Designing a nanobody against the bacterial RNA-binding protein KhpA

The surface of KhpA that this nanobody comes to cover runs across neighbouring strands, the loops around them and part of a helix. It mixes exposed hydrophobic side chains with polar and charged ones.

The target sequence is: MAVEELVSYIVKGLVDSPDHVLVNKVEGESTIMLELVVHPDDVELVRGEGGETLRHLKAVVSAASGRRKAILELMDGGSESSGEE

The starting nanobody is: QVQLQESGGGLVQPGGSLRLSCAASGSFKGLRAMGWYRQDPGKGRELVALIYIDGATNYAGSVKGRFTISRDNAKNTVYLEMSSLKPEDTAVYYCNAYRAGPFGLYIIFWGQGTQVTVSS

Predicted starting complex, target first:
Amino acid sequence: MAVEELVSYIVKGLVDSPDHVLVNKVEGESTIMLELVVHPDDVELVRGEGGETLRHLKAVVSAASGRRKAILELMDGGSESSGEE
Amino acid sequence: QVQLQESGGGLVQPGGSLRLSCAASGSFKGLRAMGWYRQDPGKGRELVALIYIDGATNYAGSVKGRFTISRDNAKNTVYLEMSSLKPEDTAVYYCNAYRAGPFGLYIIFWGQGTQVTVSS
Repeated sequence: MAVEELVSYIVKGLVDSPDHVLVNKVEGESTIMLELVVHPDDVELVRGEGGETLRHLKAVVSAASGRRKAILELMDGGSESSGEE
Repeated sequence: QVQLQESGGGLVQPGGSLRLSCAASGSFKGLRAMGWYRQDPGKGRELVALIYIDGATNYAGSVKGRFTISRDNAKNTVYLEMSSLKPEDTAVYYCNAYRAGPFGLYIIFWGQGTQVTVSS
């Protein structure tokens, strides 16, 4: 199972709107960037209290990536619903 | 397959406005979302805005309140209205689309990009 499939599978299990879960993979020489988008109402579910859930997701991605370092980023403007207007 | 063509980029002064268009053609069966990403020279691509098939939208924090994404379903076209433009908005803007694929995955389509330059 590719790491982007793993992320998609896990996140769809965490959210209320699994049909809005999108994972984009950007491959570099030494890294894999996974860009995660979820429904705006699900951002806090993915982030979790104190960011704990997202931190655990990032750890799972890092452990599952094999040779290259995989980096998970929540692209849903994760900062916008919690900070900026 | 989906084919995407961006237009509307150009040179604009700080504080100015632009409207980007992304015309889509081809098969739209299973379309889930369309949107805009941008890429600064030497950096990775960042999400700017997405609009889902059900009308929900998602914006990057850096553009919230200044940019508006909309979709004209009759023309299969997505728009990005950009206002209060800043030099840091300078980038190549890429339209993309997400279609449902097999096994719960998505097929992602990208346009060729349109340059937006914000400079005095």

Numbering is sequential along each chain, without an antibody numbering scheme. All structures and binding effects here are computed predictions, with no experimental measurements behind them. Each design makes one or more swaps in the working design, meaning the best so far, and is compared with it.

The first design makes A56V in the nanobody's CDR2. The starting model does not settle reliably on the target, so A56 has no contacts to describe. The modelled interface improves greatly, and this becomes the working design. V56 rests against the target's H20 and H39. Its two extra methyl groups probably give these histidine rings a surface that alanine is too short to offer.

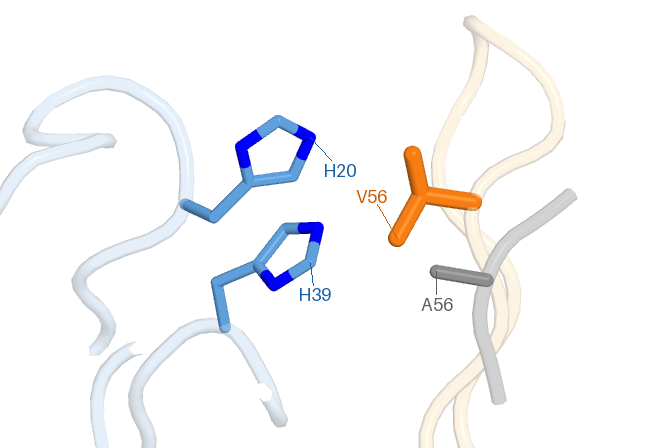
A56V is shown with the old side chain in gray, the new one in orange and the target's H20 and H39 in blue. Only one of the repeated predictions is pictured each time, with dashes for its possible hydrogen bonds; the description keeps to bonds found in a majority of the models.

Nearby in CDR2 comes Y52D. The tyrosine lies against the target's H20 and L22 and hydrogen bonds to the backbone of H20. With aspartate, the modelled interface deteriorates sharply, and Y52 stays. The nanobody no longer finds a dependable placement, plausibly because a short, charged side chain cannot replace a ring that covers a leucine while reaching a backbone partner.

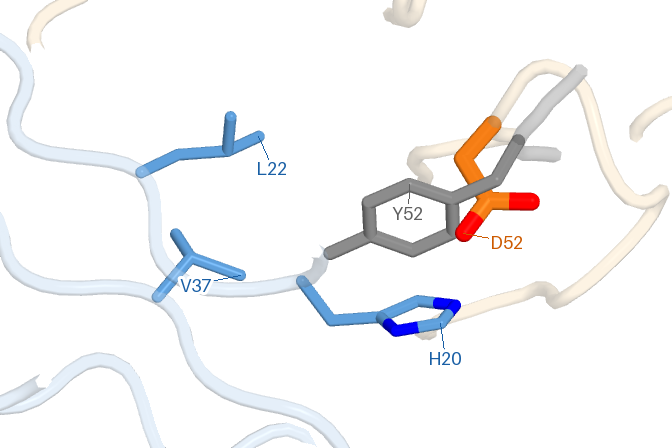
Y52D is shown beside the target's H20, L22 and V37.

N58H changes a CDR2 asparagine that hydrogen bonds to the backbone of the target's V38 and touches P40. The result is a large deterioration of the modelled interface, so the swap is dropped. Histidine keeps the hydrogen bond but leaves P40. The nanobody's Y37 also loses the target's N24 and M75, and its L50 loses V37. The bulkier ring may be disturbing the fit beyond its own position.

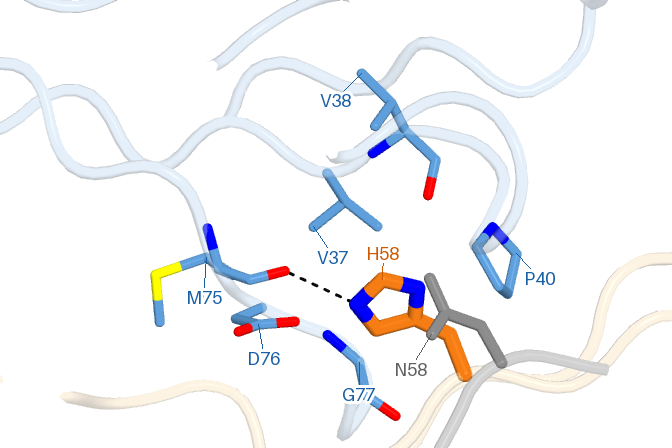
N58H is shown with target residues including V37, V38 and P40.

In CDR3, Y106N replaces a tyrosine that touches the target's L22 and hydrogen bonds to the backbone of D19. The modelled interface is essentially unchanged, and the swap is not carried forward. Asparagine still meets L22 but bonds to the backbone of V23, while the nanobody's R32 gains contacts with the target's D19, V21 and L22. The nanobody's Y37 and Y98 lose their bonds to N24, and L50 leaves V37. Gains and losses appear to balance.

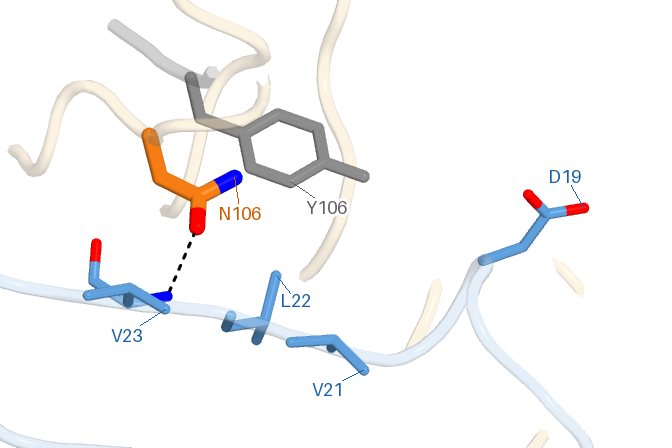
Y106N is shown alongside the target's D19, V21, L22 and V23.

R99L alters a CDR3 residue with no lasting target contact. The modelled interface deteriorates, and arginine is retained. Leucine finds no partner either, and the same links from the nanobody's Y37, Y98 and L50 disappear. Since Y106N loses them without a net cost, they do not explain the result well. An effect on loop shape is possible.

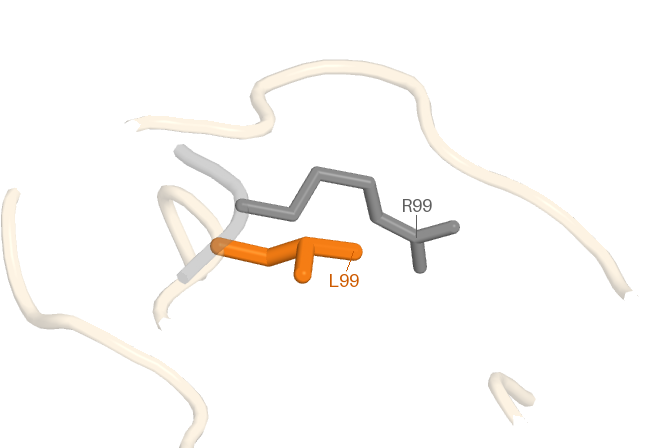
R99L is shown with no target residue close enough to be drawn.

G104D adds a side chain to a CDR3 glycine whose backbone hydrogen bonds to the target's K12. Here the modelled interface deteriorates severely, so glycine remains. The aspartate does form a salt bridge with K12, but the backbone bond goes, as do those links from the nanobody's Y37, Y98 and L50. Glycine allows bends that other residues resist, and an exposed charge pair may be poor compensation for that freedom.

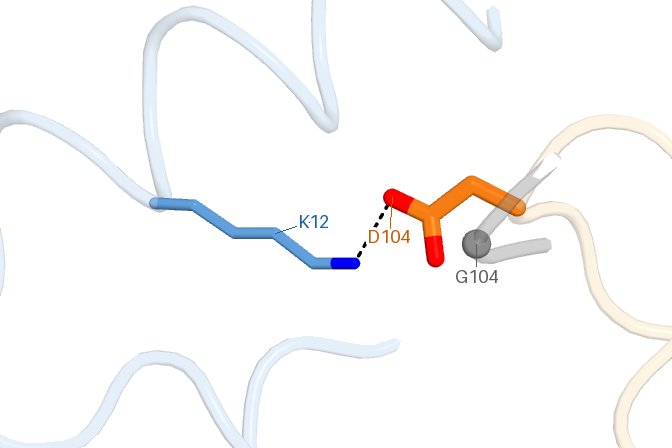
G104D is shown next to the target's K12.

The next design combines R32Q in CDR1 with Y106N and I108V in CDR3. Beforehand, R32 only grazes the target's D19, Y106 contacts D19 and L22, and I108 lies against N24. The modelled interface improves, and all three swaps enter the working design.

The nanobody shifts on the target. Its Q32 meets L22, V108 stays on N24, and N106 touches L22 while holding the backbone of V23 through both its side chain and its own backbone. The nanobody's F103, G104 and L105 gain contacts with the target's E5, S8 and V23 respectively, although Y37 and Y98 let go of N24. Smaller side chains may let CDR3 settle along the strand and helix. Y106N alone makes no clear difference, and no single swap can be credited.

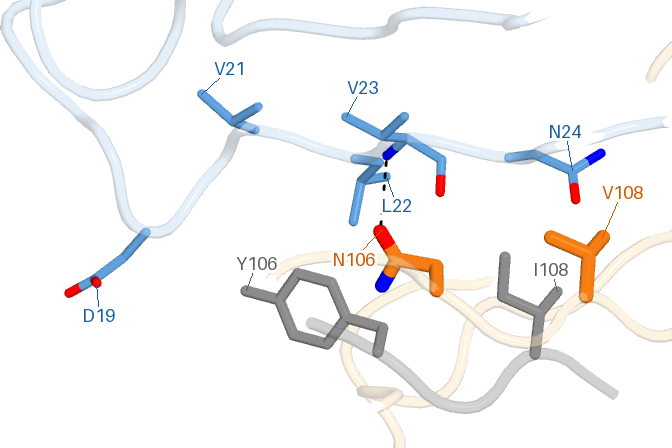
Y106N and I108V are shown with the target's D19, V21, L22, V23 and N24.

Y59T shortens a CDR2 residue that has no consistent contact with KhpA. The modelled interface holds level, and the working design keeps tyrosine. Threonine makes no steady contact either, suggesting that the interface depends little on this ring.

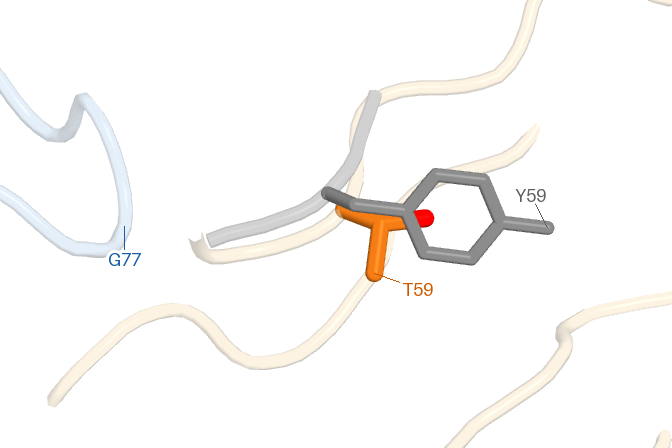
Y59T is shown near the target's G77.

Y98L exchanges a CDR3 tyrosine resting on the target's L22 for another hydrophobic residue. A steep deterioration of the modelled interface follows, and the swap is discarded. Leucine still touches L22, so the contacts do not account for the loss. The broad ring may fill the space better or support the nanobody's own loop.

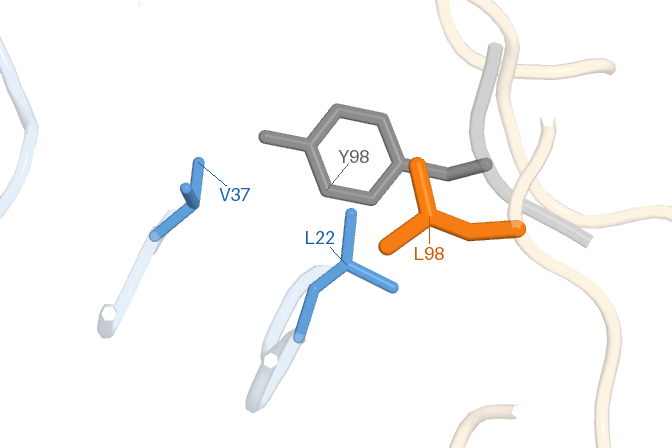
Y98L is shown with the target's L22 and V37.

L50A trims a CDR2 leucine that at this stage just brushes the target's L22 and V37. The modelled interface neither improves nor deteriorates appreciably, and L50 is kept. Alanine has no steady partner. The nanobody's Y37 and Y98 regain the target's N24, and its G61 forms a backbone bond with G77. In exchange, its L47 leaves M75, L105 leaves V23, and N106 loses its backbone-to-backbone bond. The nanobody seems to accommodate the smaller residue by trading contacts.

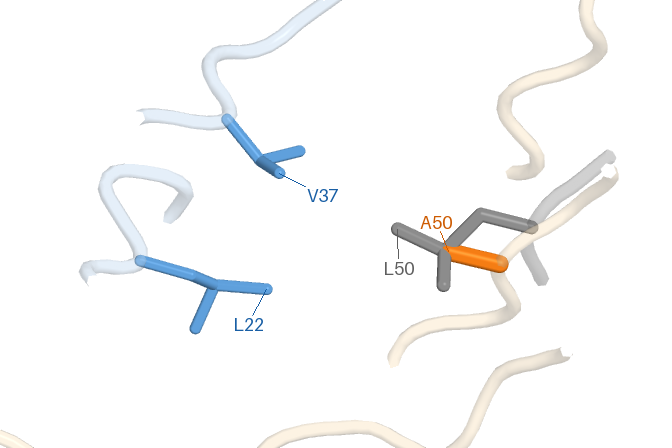
L50A is shown facing the target's L22 and V37.

Y52L puts leucine in place of the tyrosine that covers the target's H20 and L22 and bonds to the H20 backbone. The modelled interface deteriorates markedly, leaving the working design as it is. Leucine retains only the contact with the H20 residue, without the hydrogen bond. The nanobody's D54 moves against H20, but N58 loses its bond to V38 and L105 loses V23. Taken with Y52D, this suggests that the position needs tyrosine's reach, ring and hydroxyl, beyond simple hydrophobicity.

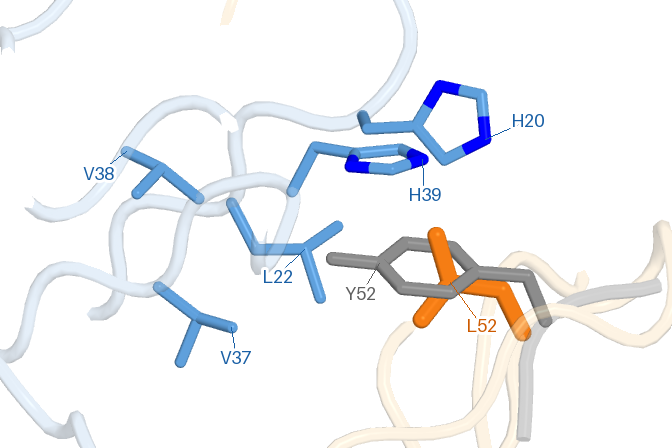
Y52L is shown with target residues including H20, L22 and V37.

D54T changes a CDR2 aspartate that hydrogen bonds to the target's H20. Little changes in the modelled interface, and the swap is not adopted. Threonine keeps a hydrogen bond and also leans against the histidine. A small polar partner apparently suffices here, even without a negative charge.

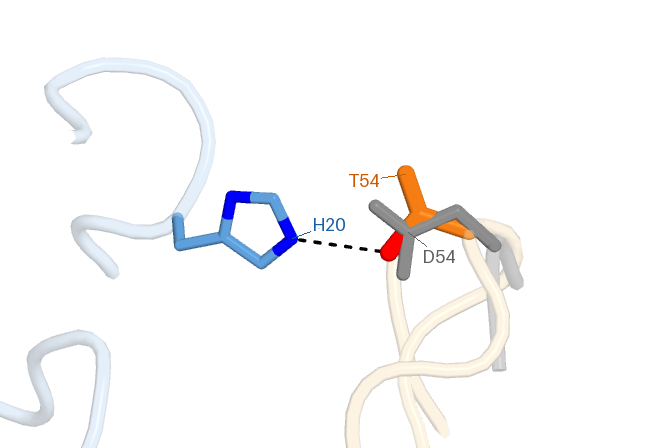
D54T is shown beside the target's H20.

L105P introduces proline into CDR3, where leucine touches the target's E4 and V23. This time the modelled interface improves, and the working design takes the swap. P105 sits against E4 and E5 on the target's helix. The nanobody's G104 loses its bond to S8, while G61 gains a backbone bond with the target's G77. Proline restricts the backbone, so it may hold the loop in a shape that suits the helix.

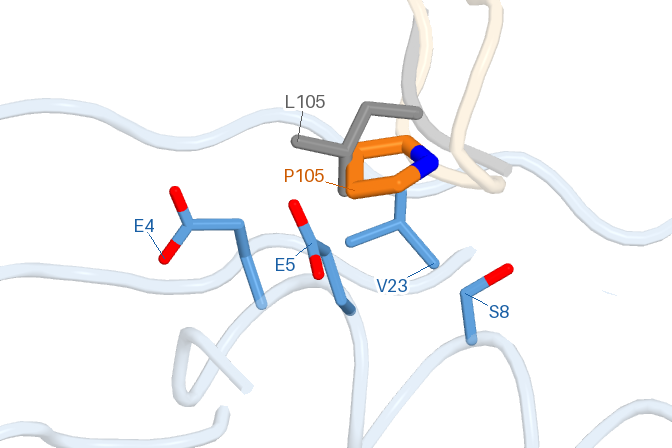
L105P is shown with the target's E4, E5, S8 and V23.

Y52L is now tested with P105 in place. The tyrosine still contacts the target's H20 and L22 and bonds to the H20 backbone. Once more the modelled interface deteriorates heavily, and tyrosine stays. No reliable binding arrangement emerges, which suggests that the altered CDR3 cannot make up for losing this CDR2 anchor.

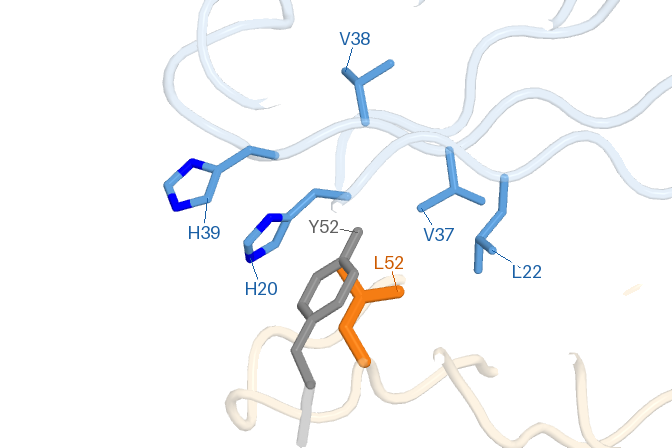
Y52L is shown in the P105 design, near the target's H20, L22 and V37.

D54K, F103M and N106M are made together. D54 hydrogen bonds to the target's H20, F103 lies on E5, and N106 touches L22 and grips the backbone of V23. The modelled interface deteriorates drastically, and none of the three is kept. The nanobody's position becomes uncertain. Lysine reverses a charge, and the methionines remove a ring and a hydrogen-bonding amide. Any of these could contribute, but their effects cannot be separated.

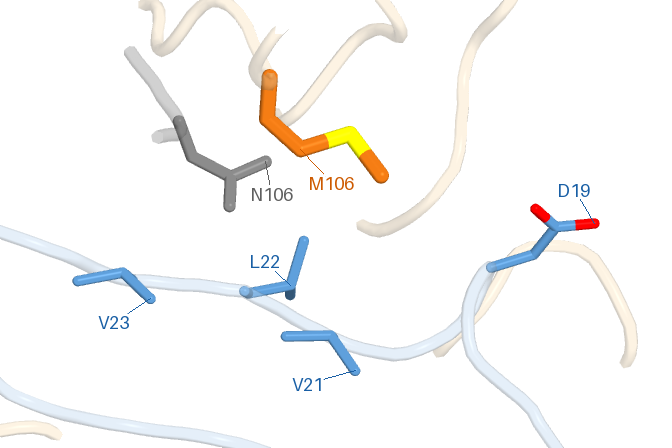
N106M is shown alongside the target's D19, V21, L22 and V23.

Another combination makes T57L, Y59D and N106G. The nanobody's T57 and Y59 lightly touch the target's P40 and G77 respectively, while N106 holds L22 and V23. Together the swaps make the modelled interface deteriorate, and they are set aside. L57 still only skims P40, and neither D59 nor G106 has a steady contact. The nanobody's F103 leaves E5 and V108 leaves N24, which Y37 and Y98 pick up again. Losing the hold on V23 is a plausible cause, though this design does not isolate it.

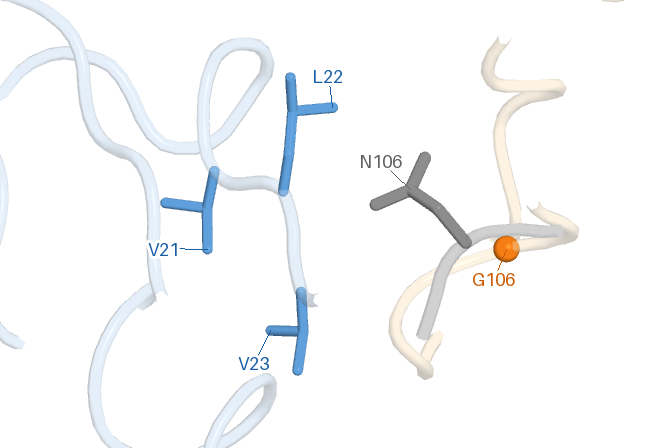
N106G is shown with the target's V21, L22 and V23.

F103Y adds a hydroxyl to the CDR3 ring that rests on the target's E5. The modelled interface stays much the same, so phenylalanine remains. Tyrosine makes the same contact and no new hydrogen bond. The ring common to both probably does the work.

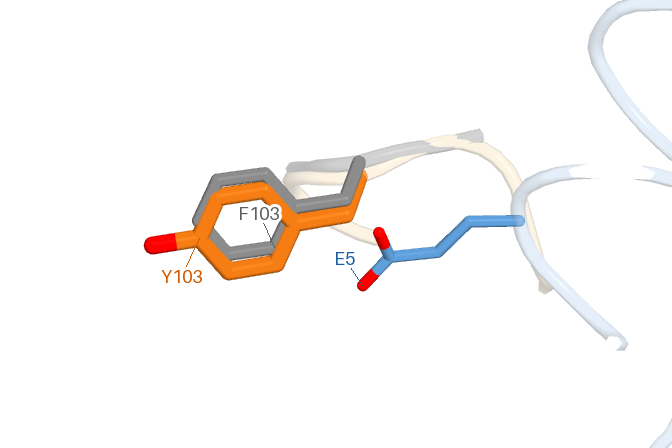
F103Y is shown next to the target's E5.

L50Q places an amide where the CDR2 leucine now sits against the target's V37. The modelled interface deteriorates substantially, and leucine is retained. Glutamine makes only glancing contact with L22 and V37. The nanobody's F103 also loses E5, and N106 loses its backbone-to-backbone bond with V23. Because alanine is tolerated in an earlier working design, the likelier problem is a polar group lodged beside hydrophobic residues, more than the absence of leucine.

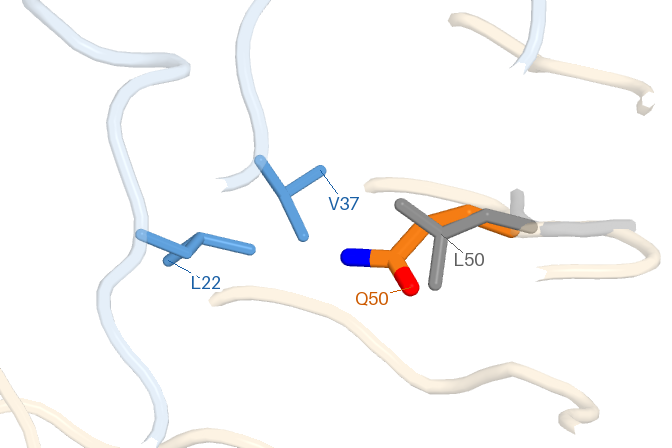
L50Q is shown facing the target's L22 and V37.

Q32E gives a negative charge to the CDR1 glutamine, which now touches the target's L22 and hydrogen bonds to the backbone of D19. There is no clear change in the modelled interface, and Q32 stays. Glutamate lacks the amide hydrogen bond donor and only grazes D19 and L22. That this costs so little suggests these contacts are secondary.

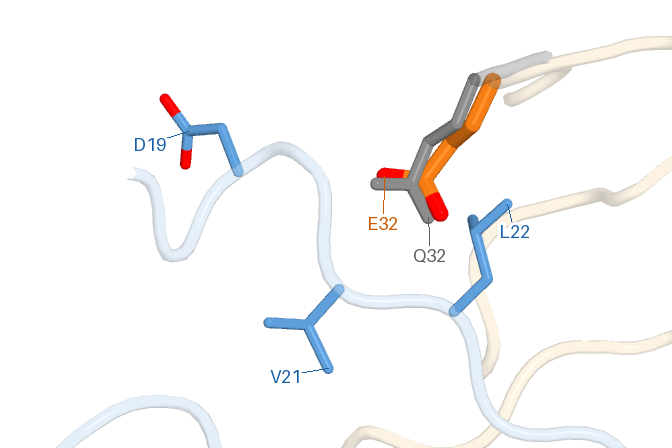
Q32E is shown near the target's D19, V21 and L22.

The best design overall is the working design carrying R32Q, A56V, L105P, Y106N and I108V. Its modelled interface is greatly improved over the start and is predicted with confidence.

Its sequence is: QVQLQESGGGLVQPGGSLRLSCAASGSFKGLQAMGWYRQDPGKGRELVALIYIDGVTNYAGSVKGRFTISRDNAKNTVYLEMSSLKPEDTAVYYCNAYRAGPFGPNIVFWGQGTQVTVSS

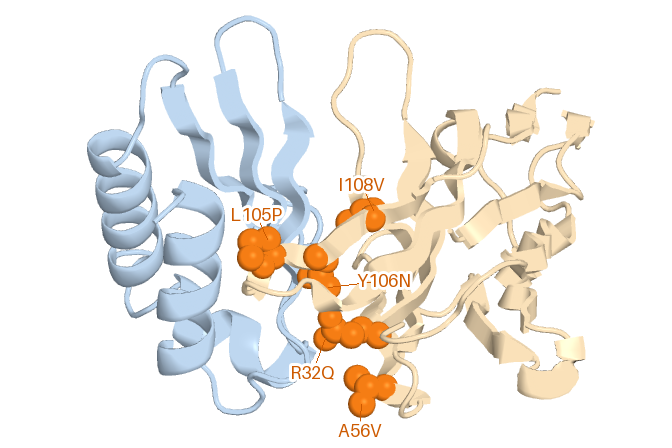
The final complex is shown with the target in pale blue, the nanobody in pale orange and the side chains that differ from the start as orange spheres.

The predictions favor a binder that covers the target's H20 and L22 closely. On the nanobody, that means a small hydrophobic valine at 56 against H20, tyrosine at 52 spanning both residues with a backbone hydrogen bond, and tyrosine at 98 over L22. Leucine replaces neither ring successfully. Around this centre, the models accept aspartate or threonine at 54 as a partner for H20, prefer asparagine to histidine at 58 beside the target's P40, and suit a nonpolar residue at 50 facing V37.

In CDR3, the predictions favor glycine at 104 and proline at 105 beside the target's helix, with either phenylalanine or tyrosine at 103 against E5. Asparagine at 106 holds the backbone of the target's V23 and valine at 108 meets N24, although their benefit appears only in combination with glutamine at 32. The framework adds a salt bridge from the nanobody's R45 to the target's E35 and contacts from A60 and G61 to G77, none tested by a swap.

The models tolerate glutamate at 32 and threonine at 59. They argue against removing the rings at 52 and 98, putting a polar amide at 50, trading G104 for a salt bridge, or replacing R99 with leucine, even though that arginine has no steady contact with the target.